The site on this target, a TfoX C-terminal domain-containing protein, posed a familiar chemical problem: a largely helical surface where leucines and other nonpolar side chains sat right beside glutamates and lysines. An antibody Fv had to cover the greasy parts without burying the neighbouring charges unpaired. The structures, and every verdict on whether binding rose, fell or held steady, were computed rather than measured.

The target sequence: MKSKIDNNLRNAKNIGATIEKYLNEIGIFTLADLAETTSVKAFIKIREQHPEKTIPVCYYLYSLEGALLNLHWNDIPSELKKELKDKIQD

The starting Fv, numbered sequentially along each chain: VH: QVQLVESGGGVVQPGRSLRLSCAASGFTLSYYIIHWVRQAPGKGLEWVALIRINIGLIYYSDSVKGRFTISRDNSKNTLYLQLKSLRPDDTAVYYCVGRATYLLDYGFHHWGQGTLVTVSS VL: DIQMTQSPSSLSASIGDRVTITCRASRHIGSYLNWYQHKPGRAPKLLIYEASNLEAGVPSRFSGSGSGTDFTFTISSLQPEDFATYYCQQGYRLRTAFGGGTKVDIK

Modelled complex:
């Protein structure tokens, strides 16, 4: 089968205006770009770009992975949420 | 326990087709990026294709683009690689390889045992 | 796409030798480079990820270094079980690529 990806970040689950803005600031403009970067690396880059802010894991990391899984962030399996958190530790 | 099992390899003549299977157990395929990697006799590892099921992202290497096609059985935890217009230089062991969607830079941890495709006249 | 040039293509070494293998990427890939060991009849085994991180259970005689375009893989003291072919692989892009491999033979 050919790729059927909808590259529009606005159409991805969990991606609102603020997250799209932060993604654009690190060079991510499409859902395929996010897939190339991964949720974990994108989250780390966003956090690095905003050192004076608290970047919540629930709202950002899980939102990014949920977009790549086509799941609402709250519906990500608990074991996967744990693995994602483990990968972003300092 | 995560396992990937390839099947469907065999001996075929040039120009013919085969369908390889990658059956997953111990995990849900949609939480992984699944790659196909092959190794021709006496040669190195070659990336062939990938799929991210949930967002419909599929890439093929230039060497197989237009000839190989990934497909999925929605009722099974199984992916297929359809090999069309086979050439002698497609002779290889084919591996299906899974990685978690967030571990691209951590390499390939989950390899199947491989299935042999021989293309000879 | 990103090409990976690995050298040497083969080498002969004695048990206890220091073995060094290099890998060059056709463009800057940061530290997103992995190293695999491959023995006949087995699936490849990940040894080093993200240039220098040792995979769990891999002996400490294996190491990796480098960033950007130039990477090095080292076996500090070659053991009998280390005779294999070694591959680098760029993890920078989803469309990944492997180096041509380095066959390590007993001298």
């Amino acid at each position: 089968m050919k790729s059927k990806i909808d590259n529009n970040l606005r159409n991805a689950k969990n991606i609102g205006a603020t997250i799209e803005k932060y993604l654009n600031e690190i060079g991510i403009f499409t859902l395929a770009d996010l897939a190339e970067t991964t949720s974990v690396k994108a989250f780390i880059k966003i956090r690095e770009q905003h050192p004076e802010k608290t970047i919540p894991v629930c709202y950002y990391l899980y939102s990014l992975e949920g977009a790549l899984l086509n799941l609402h962030w709250n519906d990500i399996p608990s074991e996967l949420k744990k693995e994602l958190k483990d990968k972003i530790q300092d | 326990q995560v396992q990937l099992v390839e099947s469907g390899g065999g001996v075929v003549q040039p120009g013919r087709s085969l369908r390889l299977s990658c059956a997953a157990s111990g995990f849900t395929l949609s939480y992984y990026i699944i790659h196909w990697v092959r190794q021709a006799p006496g040669k190195g590892l070659e990336w062939v294709a990938l799929i991210r099921i949930n967002i419909g992202l599929i890439y093929y290497s230039d060497s197989v683009k237009g000839r190989f096609t990934i497909s999925r059985d929605n009722s099974k935890n199984t992916l297929y690689l359809q090999l069309k217009s086979l050439r002698p230089d497609d002779t290889a062991v084919y591996y299906c390889v899974g990685r978690a969607t967030y571990l691209l830079d951590y390499g390939f941890h989950h390899w199947g045992q491989g299935t042999l495709v021989t293309v000879s006249s | 796409d990103i090409q990976m040039t690995q050298s040497p293509s083969s080498l002969s070494a004695s048990i206890g030798d220091r073995v060094t293998i290099t890998c060059r990427a056709s463009r800057h890939i940061g530290s997103y480079l992995n190293w695999y060991q491959h023995k006949p009849g087995r699936a490849p085994k990940l040894l080093i990820y993200e240039a220098s991180n040792l995979e769990a259970g891999v002996p400490s005689r294996f190491s990796g270094s480098g960033s950007g375009t130039d990477f090095t893989f080292t076996i500090s003291s070659l053991q009998p079980e280390d005779f294999a072919t070694y591959y680098c692989q760029q993890g920078y892009r989803l469309r990944t690529a492997f180096g041509g491999g380095t066959k390590v033979d007993i001298k």

In the starting model, CDR-H2 lay against the target's N-terminal segment and its L68 and L69. CDR-H3 reached target T38, E65 and the helix carrying L80 to K87, while VL touched target A35, E36 and K41. Each mutant was built on the parent sequence, meaning the best design up to that point.

The first mutant, VH Y31L/L104Q, left predicted affinity about where it was. In CDR-H1, the tyrosine had rested on target L69 and P77, and leucine kept only L69. In CDR-H3, L104 had packed against target T38, whereas glutamine just grazed T38 and K41. VL Y32 also gained a hydrogen bond to target K41. The lost packing was apparently either minor or compensated, and the parent sequence stayed.

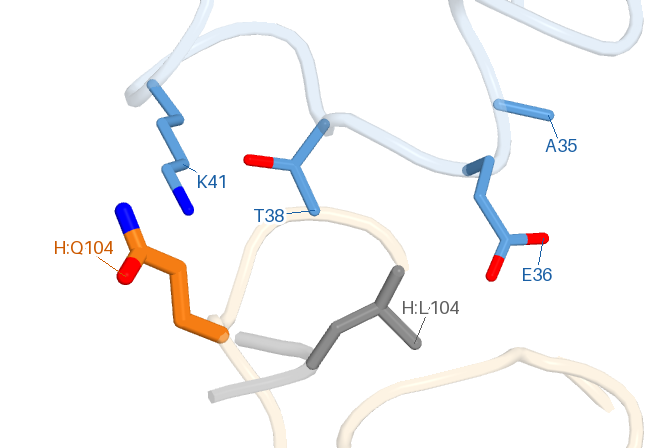
VH L104Q beside target T38 and K41, with the old side chain in gray, the new one in orange and target residues in blue. Throughout, dashed lines are the polar contacts of just the one model drawn; the discussion ignores those that don't recur across predictions.

VH Y31L/L57S was predicted to impair binding severely, and no reliable complex emerged. The parent's Y31 had covered target L69 and P77, and its CDR-H2 residue L57 had leaned on target I5. Since Y31L had just been tolerated in another pairing, suspicion fell on L57S: a small, polar serine would be a poor cover for an isoleucine.

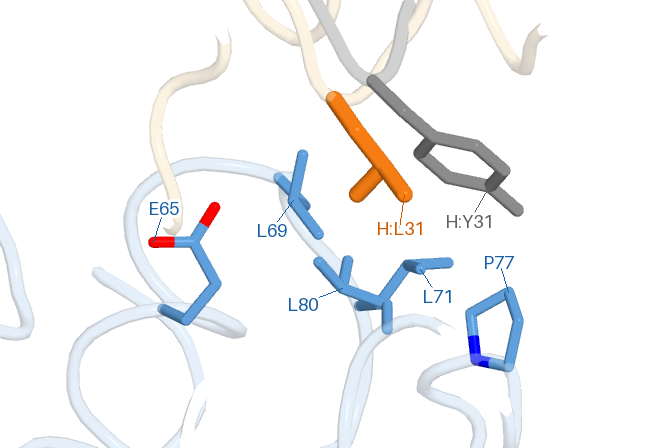
VH Y31L laid onto the parent's pose, near target L69, P77 and L80.

Per the model, VH G56I with VL G91S impaired recognition of the target. VH G56 had formed backbone-to-backbone hydrogen bonds with target K4 and I5. Isoleucine replaced these with side-chain packing on I5, and neighbouring VH L57 shifted from target I5 to A32. VL position 91 made no steady contact either way. My reading is that glycine allowed a close backbone approach that a branched residue obstructed, although an indirect effect of the serine remained possible.

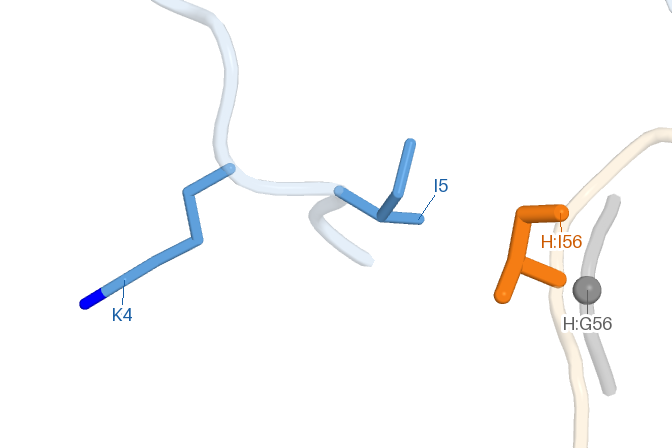
VH G56I next to target K4 and I5.

Next came VH T101R with VL L94R, and predicted affinity fell sharply, with no dependable pose to inspect. VH T101 had hydrogen-bonded to target E65. VL L94, in CDR-L3, had packed on target A35 and E36 while its backbone hydrogen-bonded to E36. Arginines near glutamates look attractive on paper, but a salt bridge needs room and the proper geometry, which these long side chains may have lacked.

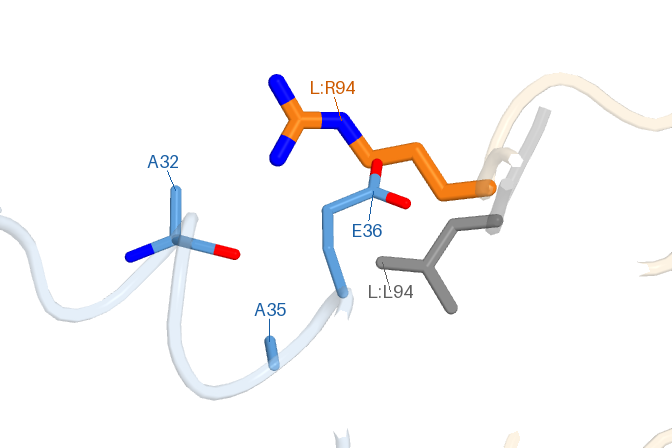
VL L94R laid onto the parent's pose, near target A32, A35 and E36.

Compared with the parent sequence, VH R52S/N54Y ranked far lower for predicted binding and could not be placed with confidence. Both original CDR-H2 residues had done double duty: R52 packed on target L68 and hydrogen-bonded to its backbone, and N54 did the same with L69. Serine was probably too short to take over, and tyrosine may have been too bulky, but their effects could not be separated.

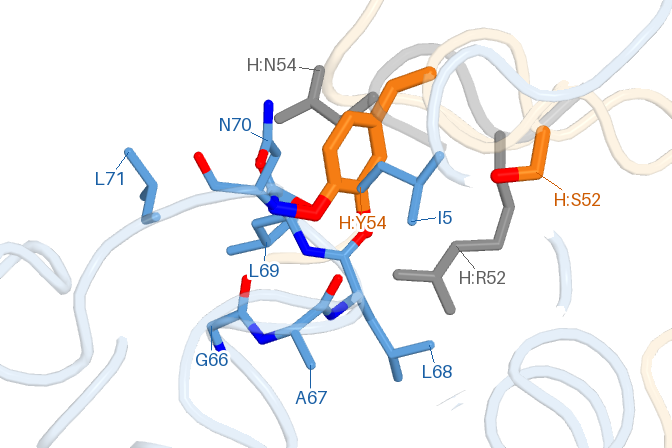
VH R52S/N54Y beside target L68, L69 and N70.

The VH I55M/D105F mutant was expected to bind much worse, and its placement was uncertain. I55 in CDR-H2 had nestled among target I5, L31 and L68, while D105 in CDR-H3 had only brushed target K41. Methionine kept the nonpolar character but traded a compact, branched shape for a flexible one. That could have loosened the fit, or the new phenylalanine could have disturbed its own loop.

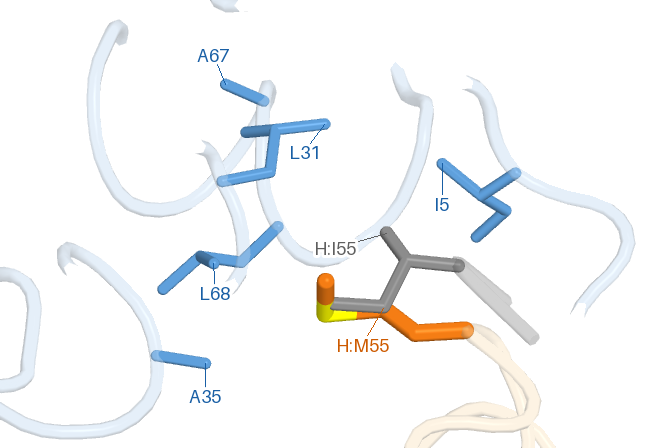
VH I55M among target I5, L31 and L68.

For VH Y31R with VL L94M, the prediction was much weaker affinity, without a trustworthy pose. Arginine put a charge where tyrosine had met nonpolar target L69 and P77, a plausible mismatch given that leucine had once been tolerated there. Methionine was a milder change, but may not have reproduced leucine's fit against target A35 and E36.

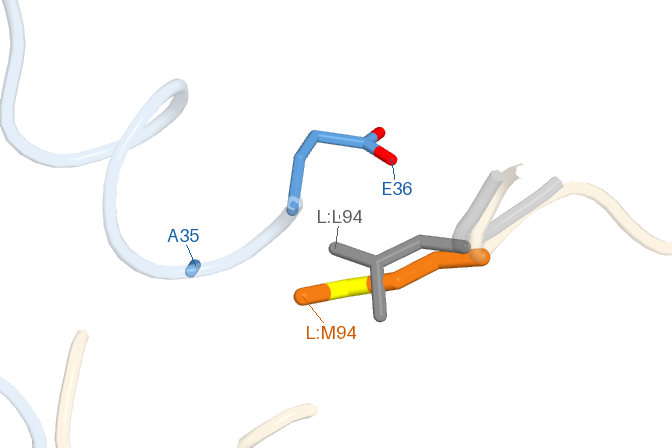
VL L94M laid onto the parent's pose, beside target A35 and E36.

VH I55W/Y102R badly damaged predicted binding, and the model settled on no clear arrangement. Tryptophan demanded far more room than isoleucine had occupied among target I5, L31 and L68. In CDR-H3, Y102 had lain against target L80, E83, L84 and K87 and hydrogen-bonded to E83. Arginine might have paired with that glutamate, but it also removed the ring and brought a charge close to leucines and a lysine. Either mutation could have been responsible.

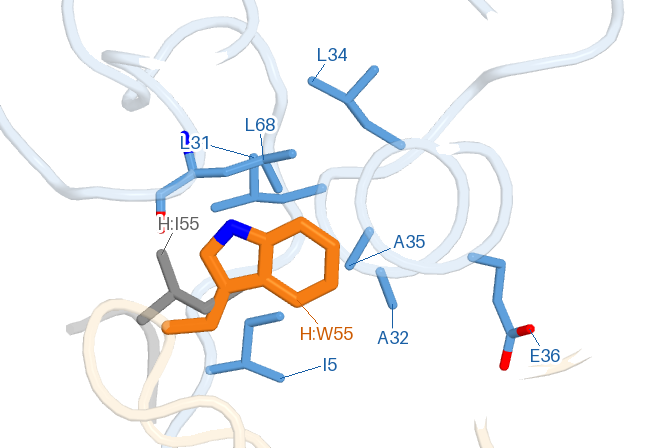
VH I55W laid onto the parent's pose, near target I5, L31, A35 and L68.

According to the model, VH I55L with VL L94I greatly impaired recognition and left the pose unresolved. These were swaps between isomers, one facing target I5, L31 and L68, the other facing target A35 and E36. Size and charge were unchanged, and the parent's contacts offered no obvious explanation. At least one position may have been sensitive to where its side chain branched.

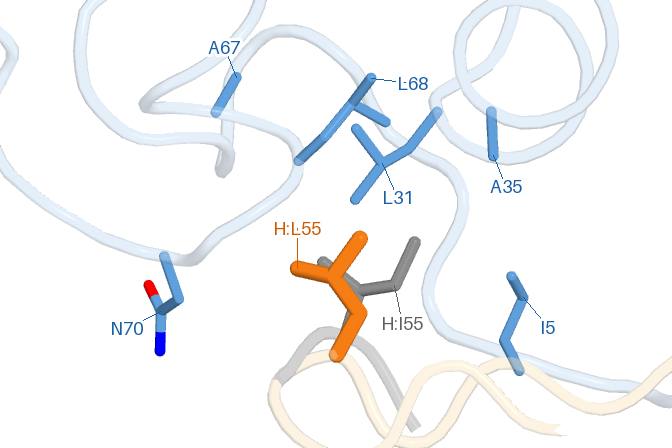
VH I55L among target I5, L31 and L68.

With VH N54D and VL L94F, expected affinity dropped steeply, and again no convincing complex formed. Asparagine's amide could donate a hydrogen bond to the backbone of target L69, whereas aspartate ordinarily cannot and would bring a charge beside the leucine. Phenylalanine, meanwhile, may have crowded target A35 and E36.

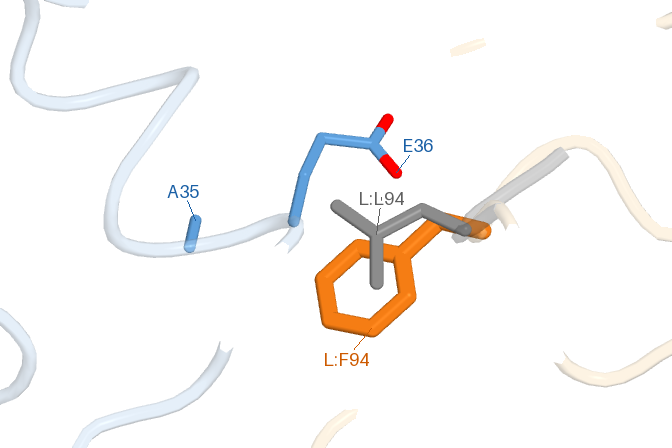
VL L94F laid onto the parent's pose, beside target A35 and E36.

Set against the parent sequence, VH A100K/Y102H ranked higher for predicted binding. A100 in CDR-H3 had made no steady contact, but lysine reached target E83 and formed a salt bridge. Histidine kept tyrosine's hydrogen bond to E83 and its packing on target L80, E83 and L84, giving up K87. The added charge pair was an appealing explanation, though neither mutation was tested alone. This became the parent sequence.

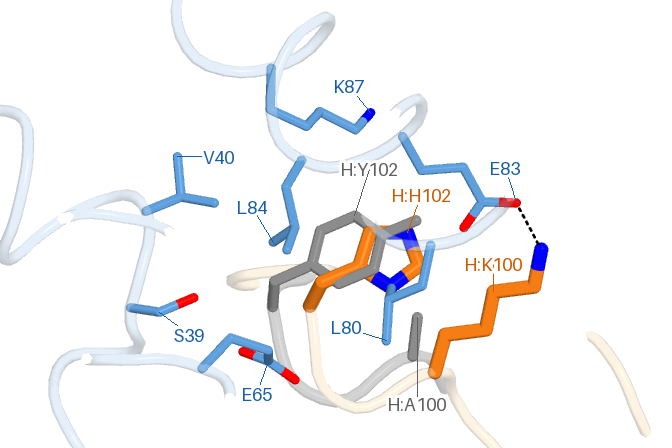
VH A100K/Y102H facing target L80, E83, L84 and K87.

The mutant combining VH T101P and VL R93A was predicted to bind worse than this new parent. Proline had no hydroxyl to continue threonine's hydrogen bond to target E65, and only skimmed E65 and T38. In CDR-L3, R93 had packed against target E36 and formed a salt bridge with it, while alanine hardly reached it. Two glutamates thus lost polar partners, which likely accounted for the decline.

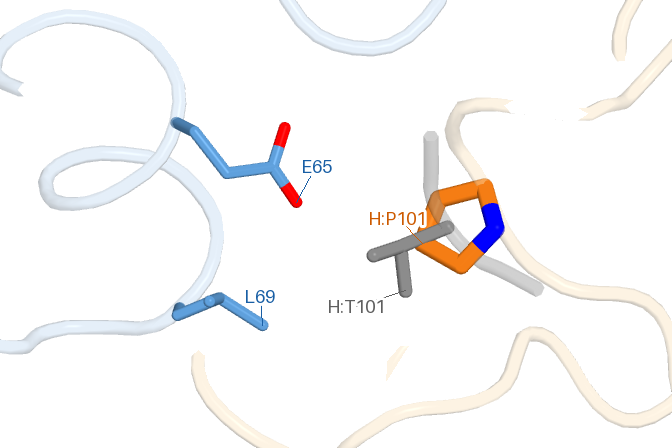
VH T101P near target E65 and L69.

VH R52S/T101P also weakened predicted affinity. In the current parent, R52 packed on target L68 and formed a salt bridge with E65, the same glutamate that accepted a hydrogen bond from T101. Serine made only glancing contact with L68, proline with target T38, E65 and L69, and VH H102 stopped packing on target E83. Removing both polar partners from E65 was a plausible cost.

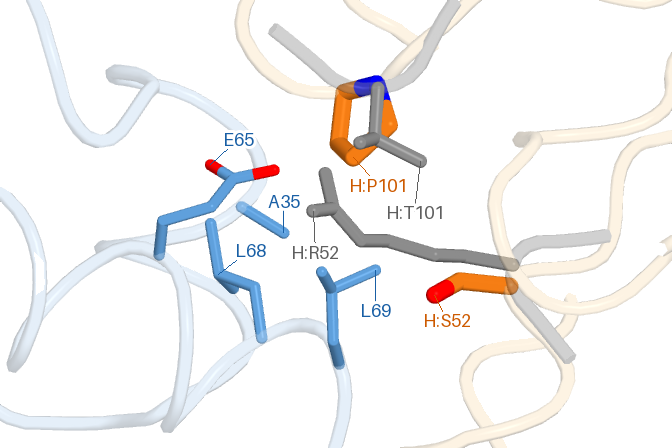
VH R52S/T101P around target E65, L68 and L69.

VH L57M/L104A made little difference to computed binding. Methionine retained leucine's contact with target I5 and extended to A32 and A35, while VH G56 gained backbone hydrogen bonds to target S3 and K4. Alanine gave up L104's packing on target T38 and K41. Gains and losses may have cancelled, though the earlier glutamine also suggested that position 104 was forgiving. Neither mutation was carried forward.

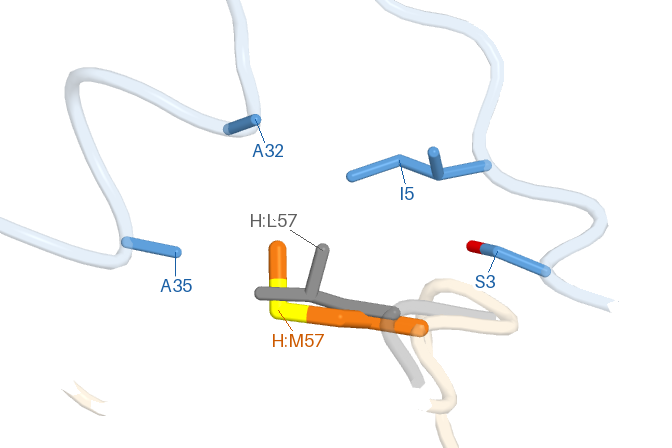
VH L57M near target I5, A32 and A35.

The model indicated that VH N54D/T101K severely impaired recognition, and it offered no credible pose. Aspartate again removed the donor facing the backbone of target L69. Lysine replaced T101's short hydrogen-bonding side chain near target E65 with a long, charged one. As with arginine there, opposite charge did not rescue the mutant, although both had come with another suspect mutation.

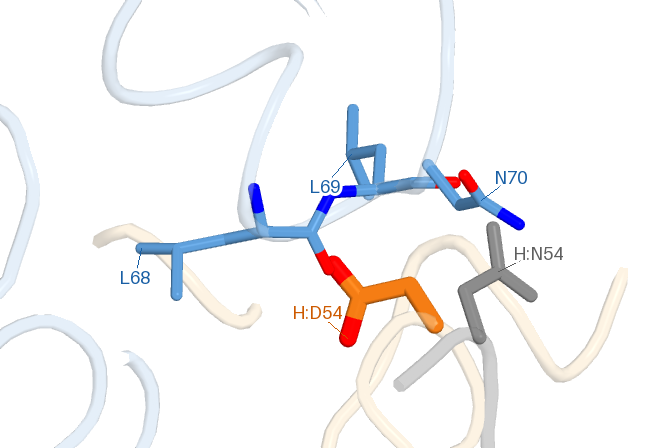
VH N54D laid onto the parent's pose, beside target L68, L69 and N70.

Then came VH R52N/H102F, for which predicted affinity improved. Asparagine gave up arginine's salt bridge to target E65 and its packing on L68, but hydrogen-bonded to the L68 backbone, something serine had not done. Phenylalanine lost histidine's hydrogen bond to target E83, yet kept the packing on L80, E83 and L84 and added V40, E65 and K87. VH N54 also lost its hydrogen bond to target L69. Broader nonpolar coverage may have outweighed the polar losses, especially with VH K100 still pairing with E83, but the individual contributions were not isolated. Both mutations were kept.

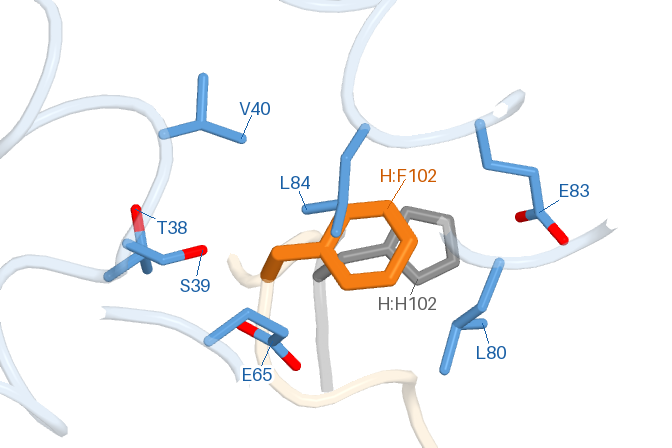
VH H102F among target V40, E65, L80, E83 and L84.

That made VH R52N/A100K/Y102F, with VL unchanged, the best design overall. It had a confidently modelled interface and ranked far above the starting Fv for predicted binding.

Its sequence: VH: QVQLVESGGGVVQPGRSLRLSCAASGFTLSYYIIHWVRQAPGKGLEWVALININIGLIYYSDSVKGRFTISRDNSKNTLYLQLKSLRPDDTAVYYCVGRKTFLLDYGFHHWGQGTLVTVSS VL: DIQMTQSPSSLSASIGDRVTITCRASRHIGSYLNWYQHKPGRAPKLLIYEASNLEAGVPSRFSGSGSGTDFTFTISSLQPEDFATYYCQQGYRLRTAFGGGTKVDIK

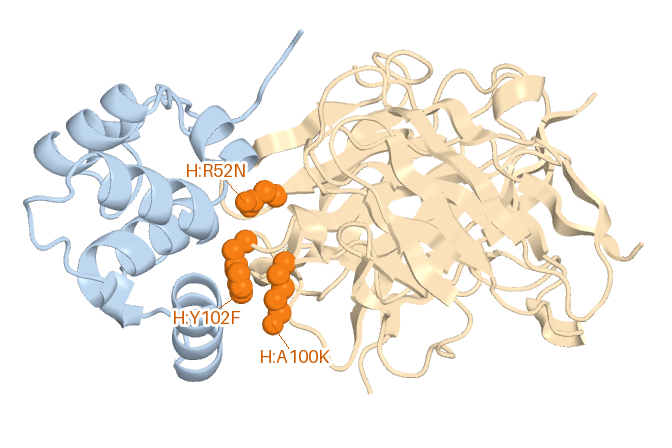
The final complex, with the target in pale blue, the Fv in pale orange and the side chains that differ from the start as orange spheres.

For this target, the predictions favored a ring at VH 102, with phenylalanine in the best design covering the patch around target V40, L80 and L84. Beside it they favored lysine at VH 100 for target E83, and threonine at VH 101 for target E65. In CDR-H2, they favored asparagines at 52 and 54 against target L68 and L69, isoleucine at 55 among target I5, L31 and L68, glycine at 56 for backbone pairing, and leucine or methionine at 57 over target I5. On VL, they favored keeping R93 and L94 by target A35 and E36. VH 104 looked flexible, and VH 31 accepted leucine in one pairing.

The predictions disfavored serine at VH 52 or 57, a branched residue at VH 56, proline or long cations at VH 101, and arginine at VH 31 or 102. Every mutant that changed VH N54, VH I55 or VL L94 fared far worse in the model, even with conservative replacements. Because all mutations came in pairs, these are cautions rather than verdicts on single residues, but they suggest preserving the shapes at those positions and adding charge only where a side chain can comfortably reach its partner.